# Mutating a minibinder against a Nitrospinaceae DUF2750 protein

The surface covered by this 66-residue minibinder combined loop, strand and helical residues of its target, a DUF2750 domain-containing protein from Nitrospinaceae. All structures and binding changes here came from computation, not measurement.

Target sequence: MSQEMDENQFQTLIKLDPGQRYRFAIQKFIETEEVWSLAEDQLWAVGQDPMGRQFLPIWPHPDLANRCRTNNWTGYHPRVITLKAWQERWISGIHSANKFISVFPVPKAGAVMVSPERMRRDLDAQMNLGNQ

Starting binder: MTDEERYERFRRAVLSLKNERIKRKLLRVLEKYRGSSFLAAVPDDEEGFLVFINSGKDNEELYYVR

Folding the sequences together gives this model.
């Protein structure tokens, strides 16, 4: 289980712009082999942006996800997806459903929205650089 | 394709699954959302599914069934 994130770590991370948060998240997904989202039982969080793009939110740490339990997601809790399951099943399912992935959203700020194909390429590229 | 046709198509696929645990879980989702549209694939290995219910609507929900 990931260690609790203190307030100083949180404040440092949420001050990053969306692109910086995306790069941080990609590194953490590879380092920990974990992708976090929000769920209740078998039900998982989904969202829609103002342009009508539908997405799944993910975070590099459960405490980051927990801070986004607002609005339609207040009944949800952090739940882990292994990186293996993410690459083998989730990316493919999100792709076939024509959805996006919102990576490391924070309260009151935007997040990088990527296609499943783009995220797959970014994960592969980072793993090939040996940065694990 | 109408929502009823999507429902019936998905229901037939679920009934053909060999994995009884996953089949049972998916049948419960079908019963809970009777009359809704479903978007999912039935994978050959039957190890887990993303199931989108009412995709594109305000009441969209996502299940990961394994």
């Amino acid at each position: 289980m990931s260690q609790e994130m203190d307030e100083n770590q949180f404040q440092t991370l949420i001050k990053l712009d969306p692109g910086q948060r995306y790069r941080f998240a990609i590194q953490k997904f590879i380092e920990t082999e974990e992708v976090w989202s929000l769920a209740e039982d078998q039900l998982w969080a989904v969202g829609q942006d103002p342009m009508g793009r539908q997405f799944l939110p993910i975070w590099p740490h459960p405490d980051l996800a927990n801070r986004c339990r607002t609005n339609n997601w207040t009944g949800y809790h952090p739940r882990v997806i292994t990186l293996k399951a993410w690459q083998e099943r989730w990316i493919s399912g999100i792709h076939s459903a024509n959805k996006f992935i919102s990576v490391f959203p924070v309260p009151k700020a935007g997040a990088v929205m990527v296609s499943p194909e783009r995220m797959r390429r970014d994960l592969d590229a980072q793993m090939n650089l040996g940065n694990q | 394709m109408t929502d009823e046709e999507r429902y019936e198509r998905f229901r037939r696929a679920v009934l053909s699954l060999k994995n009884e645990r996953i089949k049972r879980k998916l049948l419960r989702v079908l019963e809970k959302y009777r009359g809704s549209s479903f978007l999912a694939a039935v994978p050959d290995d039957e190890e887990g599914f993303l199931v989108f219910i009412n995709s594109g609507k305000d009441n969209e929900e996502l299940y990961y069934v394994r």

The binder's first strand laid Leu50 against target Trp90 and Gly93, and Phe52 against target Leu56, Ala97 and Lys99. Its second strand, including Glu61 to Tyr64, followed the target's Gln42 to Val46 loop and hydrogen-bonded to its backbone. Binder Asp45 and Glu60 formed salt bridges with target Arg89 and Lys99, respectively.

## 1. p.Leu39Asn

The p.Leu39Asn mutation was predicted to improve binding and gave a new incumbent. Leu39, in a binder loop, had rested on target Ala97, whereas asparagine made no lasting contact. Elsewhere, binder Glu47 gained a salt bridge to target Arg89, while binder Gly48 lost its backbone hydrogen bond to that arginine. The benefit may therefore have been indirect.

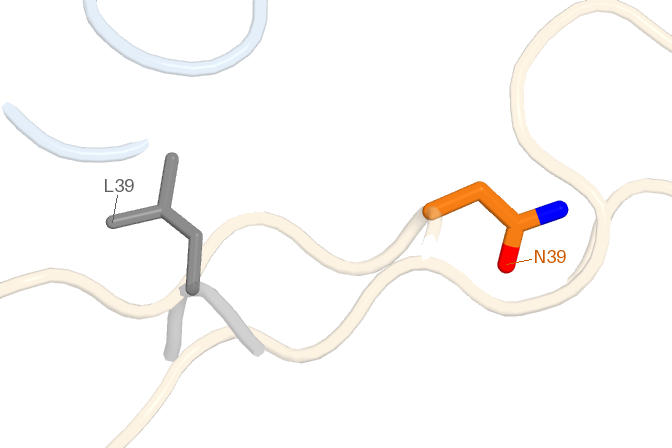
The p.Leu39Asn site, with the old binder overlaid on the new pose, the old side chain gray and the new orange; target residues, blue in other close-ups, are too distant to appear. The close-ups each come from a single predicted structure, whose polar contacts are dashed; the text counts only contacts that most of the models share.

## 2. p.Glu47Leu

On its own, p.Glu47Leu was expected to reduce affinity, and the incumbent stayed. The binder's loop glutamate had both packed against target Arg89 and paired with its charge. Leucine cannot form a salt bridge, which may have mattered in this background, but the mutant could not be placed reliably on the target.

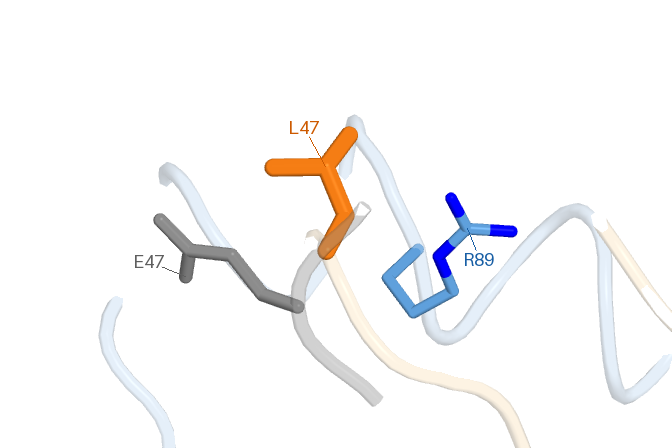
Binder mutation p.Glu47Leu beside target Arg89.

## 3. p.Asp58Asn/p.Arg66Glu

The pair p.Asp58Asn/p.Arg66Glu brought a predicted gain, and both mutations were carried forward. Binder loop residue 58 only grazed target Gln48 before and after, and the terminal residue 66 had no stable partner in either form. These contacts did not explain the gain, and neither mutation was tested alone.

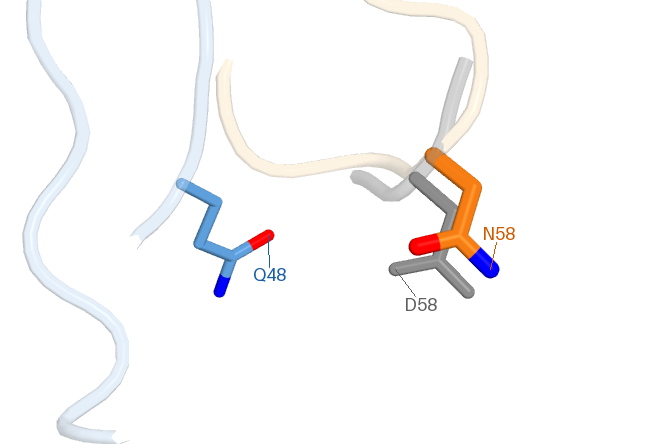
Binder mutation p.Asp58Asn with target Gln48.

## 4. p.Gly48Ala/p.Glu61Leu

Together, p.Gly48Ala/p.Glu61Leu were predicted to impair binding severely and were discarded. In the incumbent, first-strand Gly48 lightly touched target Arg89, and second-strand Glu61 lay against target Leu43. No dependable bound structure emerged for the mutant. An added methyl group might have crowded binder position 48, but its effect could not be separated from replacing the glutamate.

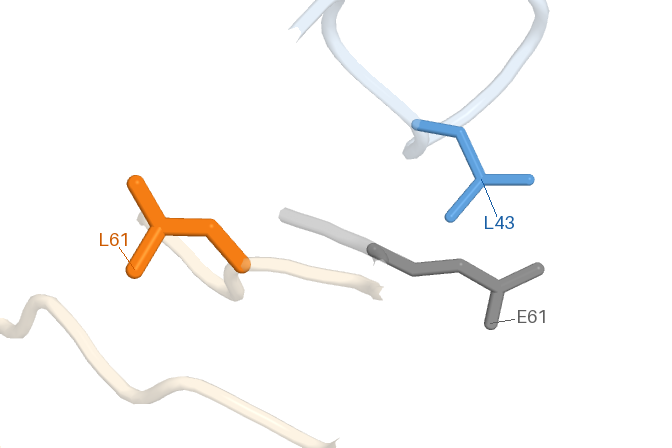
Binder mutation p.Glu61Leu near target Leu43, with the mutant overlaid on the incumbent's pose.

## 5. p.Glu60Gly

A large predicted loss followed p.Glu60Gly, leaving the incumbent in place. Binder loop residue Glu60 had packed against target Val46 and formed a salt bridge with Lys99; glycine merely brushed target Val46 and Gln54. The hydrogen bond from binder Ser55 to target Lys99 also disappeared.

New contacts did not compensate: binder Phe52 reached target Ile94, binder Asn54 hydrogen-bonded to target Lys99, and binder Asn59 made a backbone hydrogen bond with target Gln54. Removing the charge pair while making the loop more flexible probably cost more than these returned.

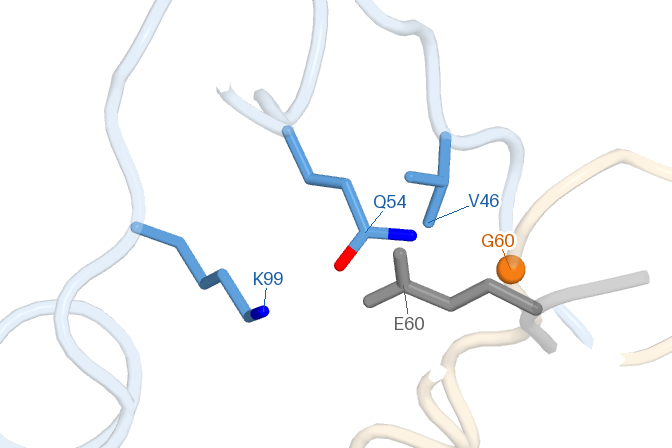
Binder mutation p.Glu60Gly with target Val46, Gln54 and Lys99.

## 6. p.Ser55Thr

The p.Ser55Thr mutant was expected to reduce affinity sharply and was not kept. Ser55 had hydrogen-bonded to target Lys99 from a binder loop. Threonine retains the hydroxyl but adds a methyl group that can restrict its orientation. Poor fit was a plausible cause, although the mutant's placement was too uncertain to confirm it.

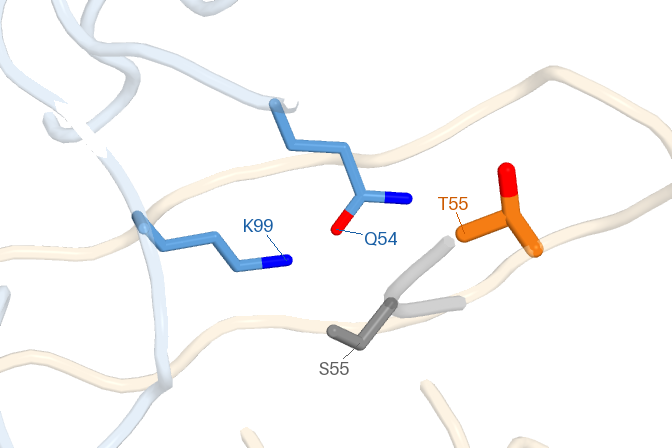
Binder mutation p.Ser55Thr superposed on the incumbent's pose, with target Gln54 and Lys99.

## 7. p.Ala41Gly/p.Glu47Leu

Combining p.Ala41Gly/p.Glu47Leu was predicted to be very harmful, so the incumbent stood. Binder Ala41 had skimmed target Gly93 and Ser96, and in this incumbent Glu47 made only marginal contact with target Arg89. The mutant had no convincing binding mode. Glycine may have loosened the loop, since such light contacts hardly accounted for the loss.

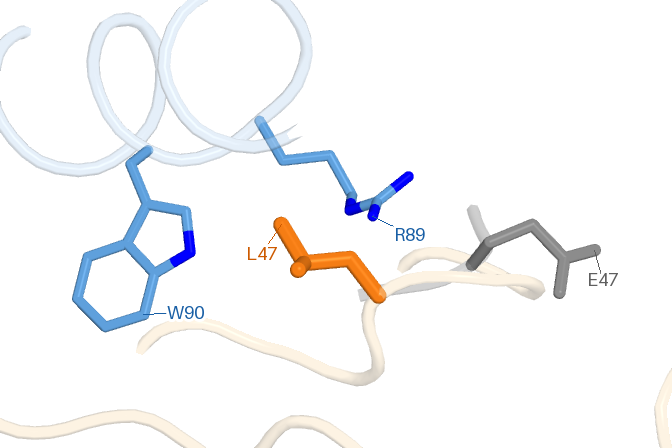
The binder's p.Glu47Leu site, overlaid on the incumbent's pose, with target Arg89 and Trp90.

## 8. p.Val14Ala/p.Glu47Leu

With p.Val14Ala/p.Glu47Leu, the predicted loss was again large, and neither mutation was retained. Val14, in the binder's first helix, had no persistent target contact, while binder Glu47 just reached target Arg89. The mutant's contacts could not be established. A smaller side chain at position 14 might have weakened the binder's own packing.

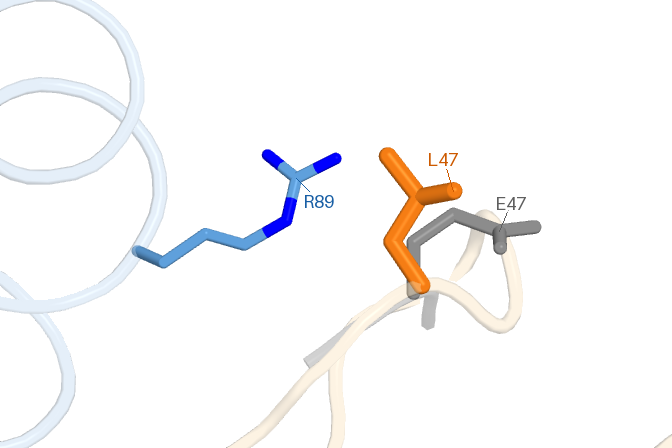
The p.Glu47Leu site of this double mutant with target Arg89.

## 9. p.Tyr63Lys

The p.Tyr63Lys mutation was predicted to impair binding greatly and was dropped. On the binder's second strand, Tyr63 had covered target Gln42 and Leu43. A flexible, charged lysine probably made a poor substitute for that broad ring, though there was no trustworthy complex to inspect.

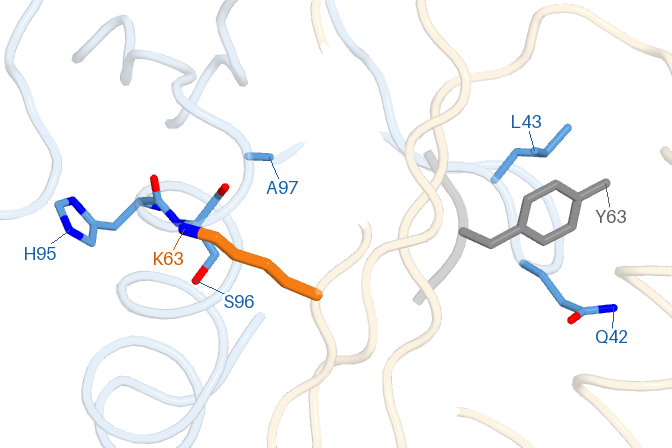
Binder mutation p.Tyr63Lys placed on the incumbent's pose, with target Gln42, Leu43 and His95 to Ala97.

## 10. p.Val42Ile/p.Glu47Leu

The p.Val42Ile/p.Glu47Leu mutant was expected to enhance affinity substantially and became the incumbent. Binder loop residue 42 had no stable target contact as either valine or isoleucine. Leu47 made a backbone hydrogen bond with target Arg89, which the glutamate had only grazed. Binder Leu50 gained packing against target Ile94, as did binder Tyr64 against target Arg89. Tyr64 lost its backbone hydrogen bond to target Gln42, and binder Asn39 lost a contact it had by then acquired with target Ala97.

Leu47 had appeared in three predicted losses, so its value seemed to depend on context. Isoleucine may have settled the loop in a shape that suited it, but Ile42 was never tested alone, and the credit belonged to the pair.

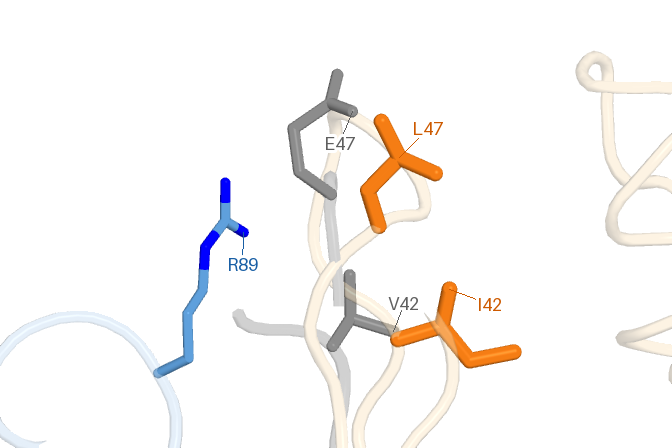
Binder mutations p.Val42Ile/p.Glu47Leu with target Arg89.

## 11. p.Glu61Gln/p.Tyr64Arg

A steep predicted loss ruled out p.Glu61Gln/p.Tyr64Arg. Binder Glu61 had leaned on target Leu43, and binder Tyr64 on target Trp44, Arg89 and Trp90. The mutant's position on the target remained unresolved. Replacing an aromatic ring with a positive charge near Arg89 could have been unfavorable, although the glutamine may also have contributed.

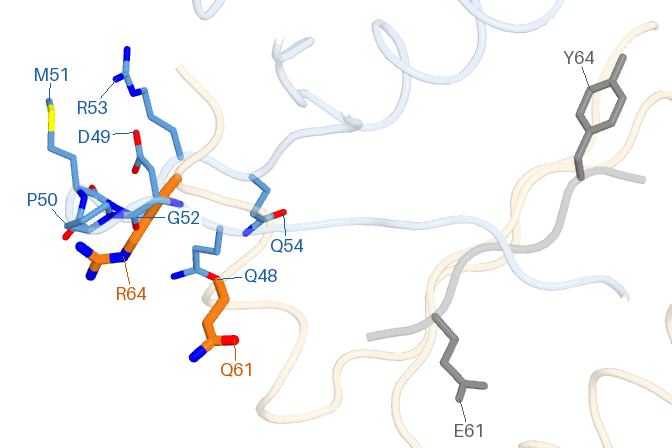
Binder mutations p.Glu61Gln/p.Tyr64Arg overlaid on the incumbent's pose, with target Gln48 through Gln54.

## 12. p.Tyr33Arg/p.Glu60His

The p.Tyr33Arg/p.Glu60His combination was predicted to be highly harmful and was set aside. Binder loop residue Tyr33 had scarcely met target Leu43, whereas binder Glu60 engaged target Val46 and Lys99. No reliable arrangement was found for the mutant. Histidine cannot supply the negative charge for the salt bridge, an explanation consistent with mutant 5 but not isolated here.

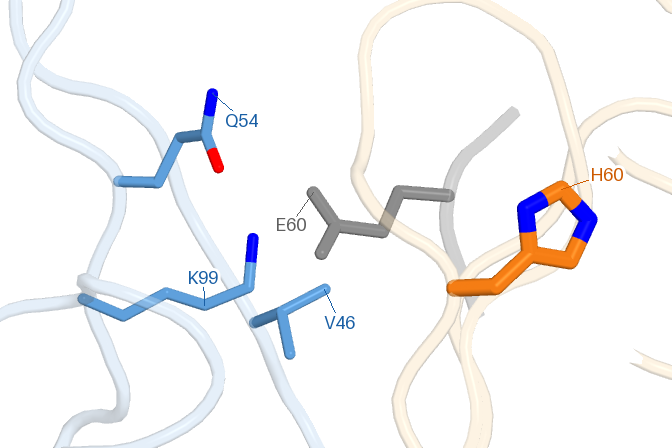
Binder mutation p.Glu60His superposed on the incumbent's pose, with target Val46, Gln54 and Lys99.

## 13. p.Gly48Gln/p.Tyr63Arg

Introducing p.Gly48Gln/p.Tyr63Arg was expected to reduce affinity greatly, and the incumbent remained. Binder Gly48 had sat at the edge of target Arg89, with binder Tyr63 against target Gln42 and Leu43. The new contacts were uncertain. Either mutation could have been responsible: one added bulk at the glycine, as in mutant 4, and the other traded the ring for a cation, as in mutant 9.

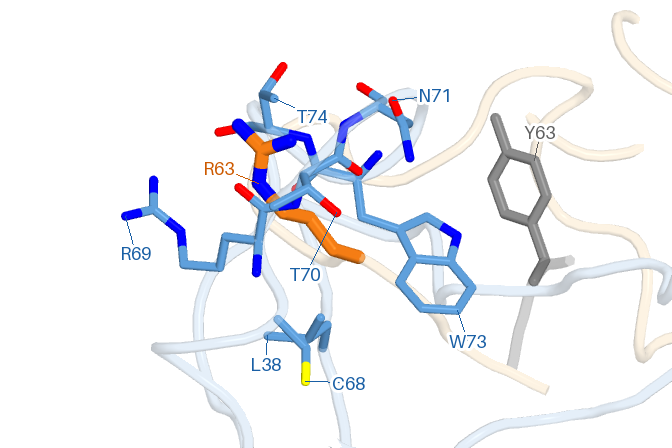
Binder mutation p.Tyr63Arg placed on the incumbent's pose, with target residues including Leu38, Arg69 and Trp73.

## 14. p.Leu62Ile/p.Tyr63Met

The p.Leu62Ile/p.Tyr63Met mutant was predicted to impair binding strongly and was not adopted. Binder Ile62 kept the backbone hydrogen bond with target Trp44 and the packing against Val46 and Leu56, but lost leucine's packing against Trp44. Binder Met63 still covered target Gln42 and Leu43.

On the binder's first strand, Leu50 lost target Ile94, while Phe52 lost target Leu56 and gained Gly93. Isoleucine branches closer to the backbone than leucine and may have disturbed the fit of both strands, though methionine could have shared the blame.

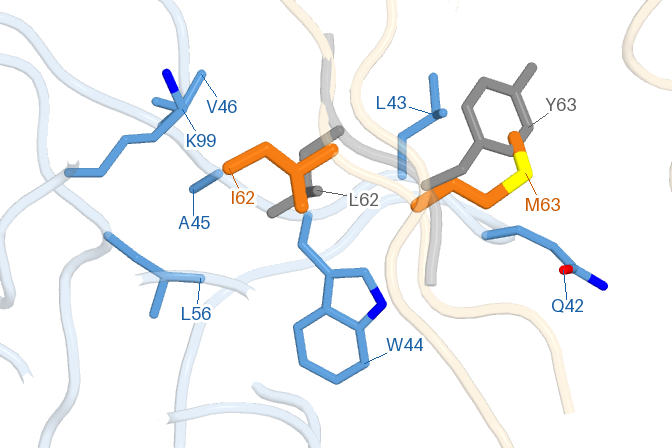
Binder mutations p.Leu62Ile/p.Tyr63Met with target Gln42 through Val46, Leu56 and Lys99.

## 15. p.Asn39Ser/p.Glu61Ala

For p.Asn39Ser/p.Glu61Ala, the result was a large predicted loss, and the incumbent held. Binder Asn39 had made only glancing contact with target Ala97, while binder Glu61 lay along target Leu43. Alanine may have been too short to replace that packing, but the paired mutations and an unreliable modelled complex left the cause open.

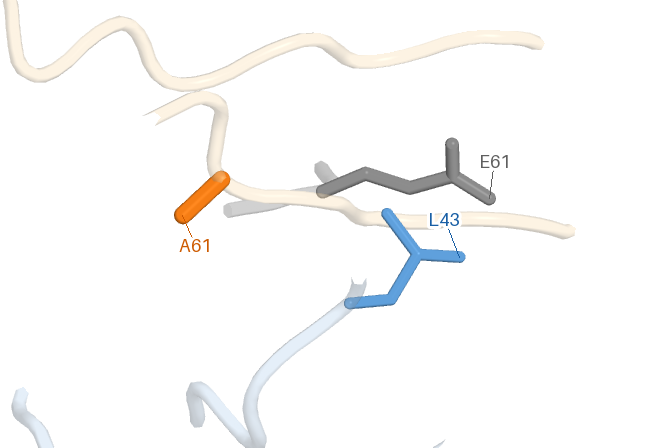
Binder mutation p.Glu61Ala overlaid on the incumbent's pose, with target Leu43.

## 16. p.Gly48Asp/p.Tyr64Ile

The pair p.Gly48Asp/p.Tyr64Ile was predicted to be very harmful and was rejected. Binder Gly48 had brushed target Arg89, and binder Tyr64 had nestled against target Trp44, Arg89 and Trp90. Aspartate could in principle pair with the arginine, but no credible bound geometry supported that. Crowding at the glycine and loss of the aromatic surface were both possible causes.

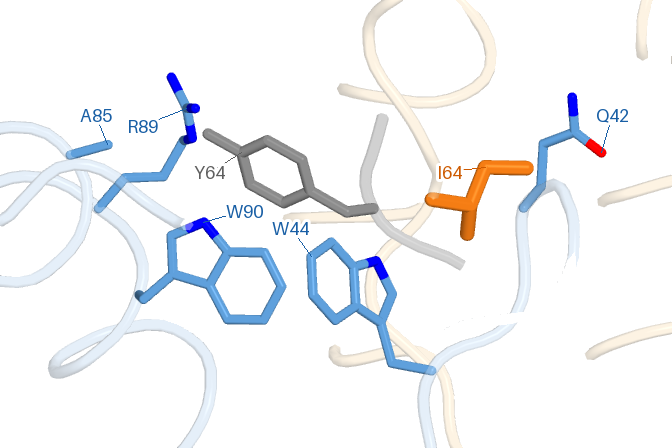
Binder mutation p.Tyr64Ile with target Gln42, Trp44, Ala85, Arg89 and Trp90.

## The final design and what the target wants

Mutant 10 was the overall best, with a large predicted gain over the start and a confidently modelled interface. It carried p.Leu39Asn/p.Val42Ile/p.Glu47Leu/p.Asp58Asn/p.Arg66Glu.

Final binder: MTDEERYERFRRAVLSLKNERIKRKLLRVLEKYRGSSFNAAIPDDELGFLVFINSGKNNEELYYVE

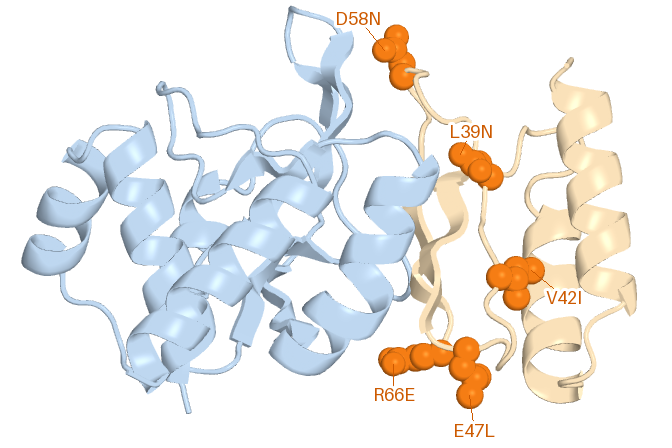
The whole final complex, with the target pale blue, the binder pale orange and side chains that differ from the start as orange spheres.

Every retained mutation lay outside the binder's strands, where the predictions favored keeping the existing hydrophobic and aromatic side chains. Binder Leu62 met target Trp44, Val46 and Leu56, binder Tyr63 covered target Gln42 and Leu43, and binder Tyr64 met target Trp44, Arg89 and Trp90. Binder Leu50 and Phe52, never mutated, extended this packing toward target Ile94 and Ala97.

Around that core, the predictions favored an acidic Glu60 and a small, hydroxyl-bearing Ser55 on the binder as partners for target Lys99. Target Arg89 was held by a salt bridge from the untested binder Asp45 and a backbone hydrogen bond with binder Leu47, a residue favored only alongside Ile42.

The clearest things to avoid in the binder were glycine at 60, threonine at 55 and lysine at 63. On the less direct evidence of double mutants, the predictions also favored keeping glycine at 48, the long glutamate at 61, leucine at 62 and the aromatic ring at 64.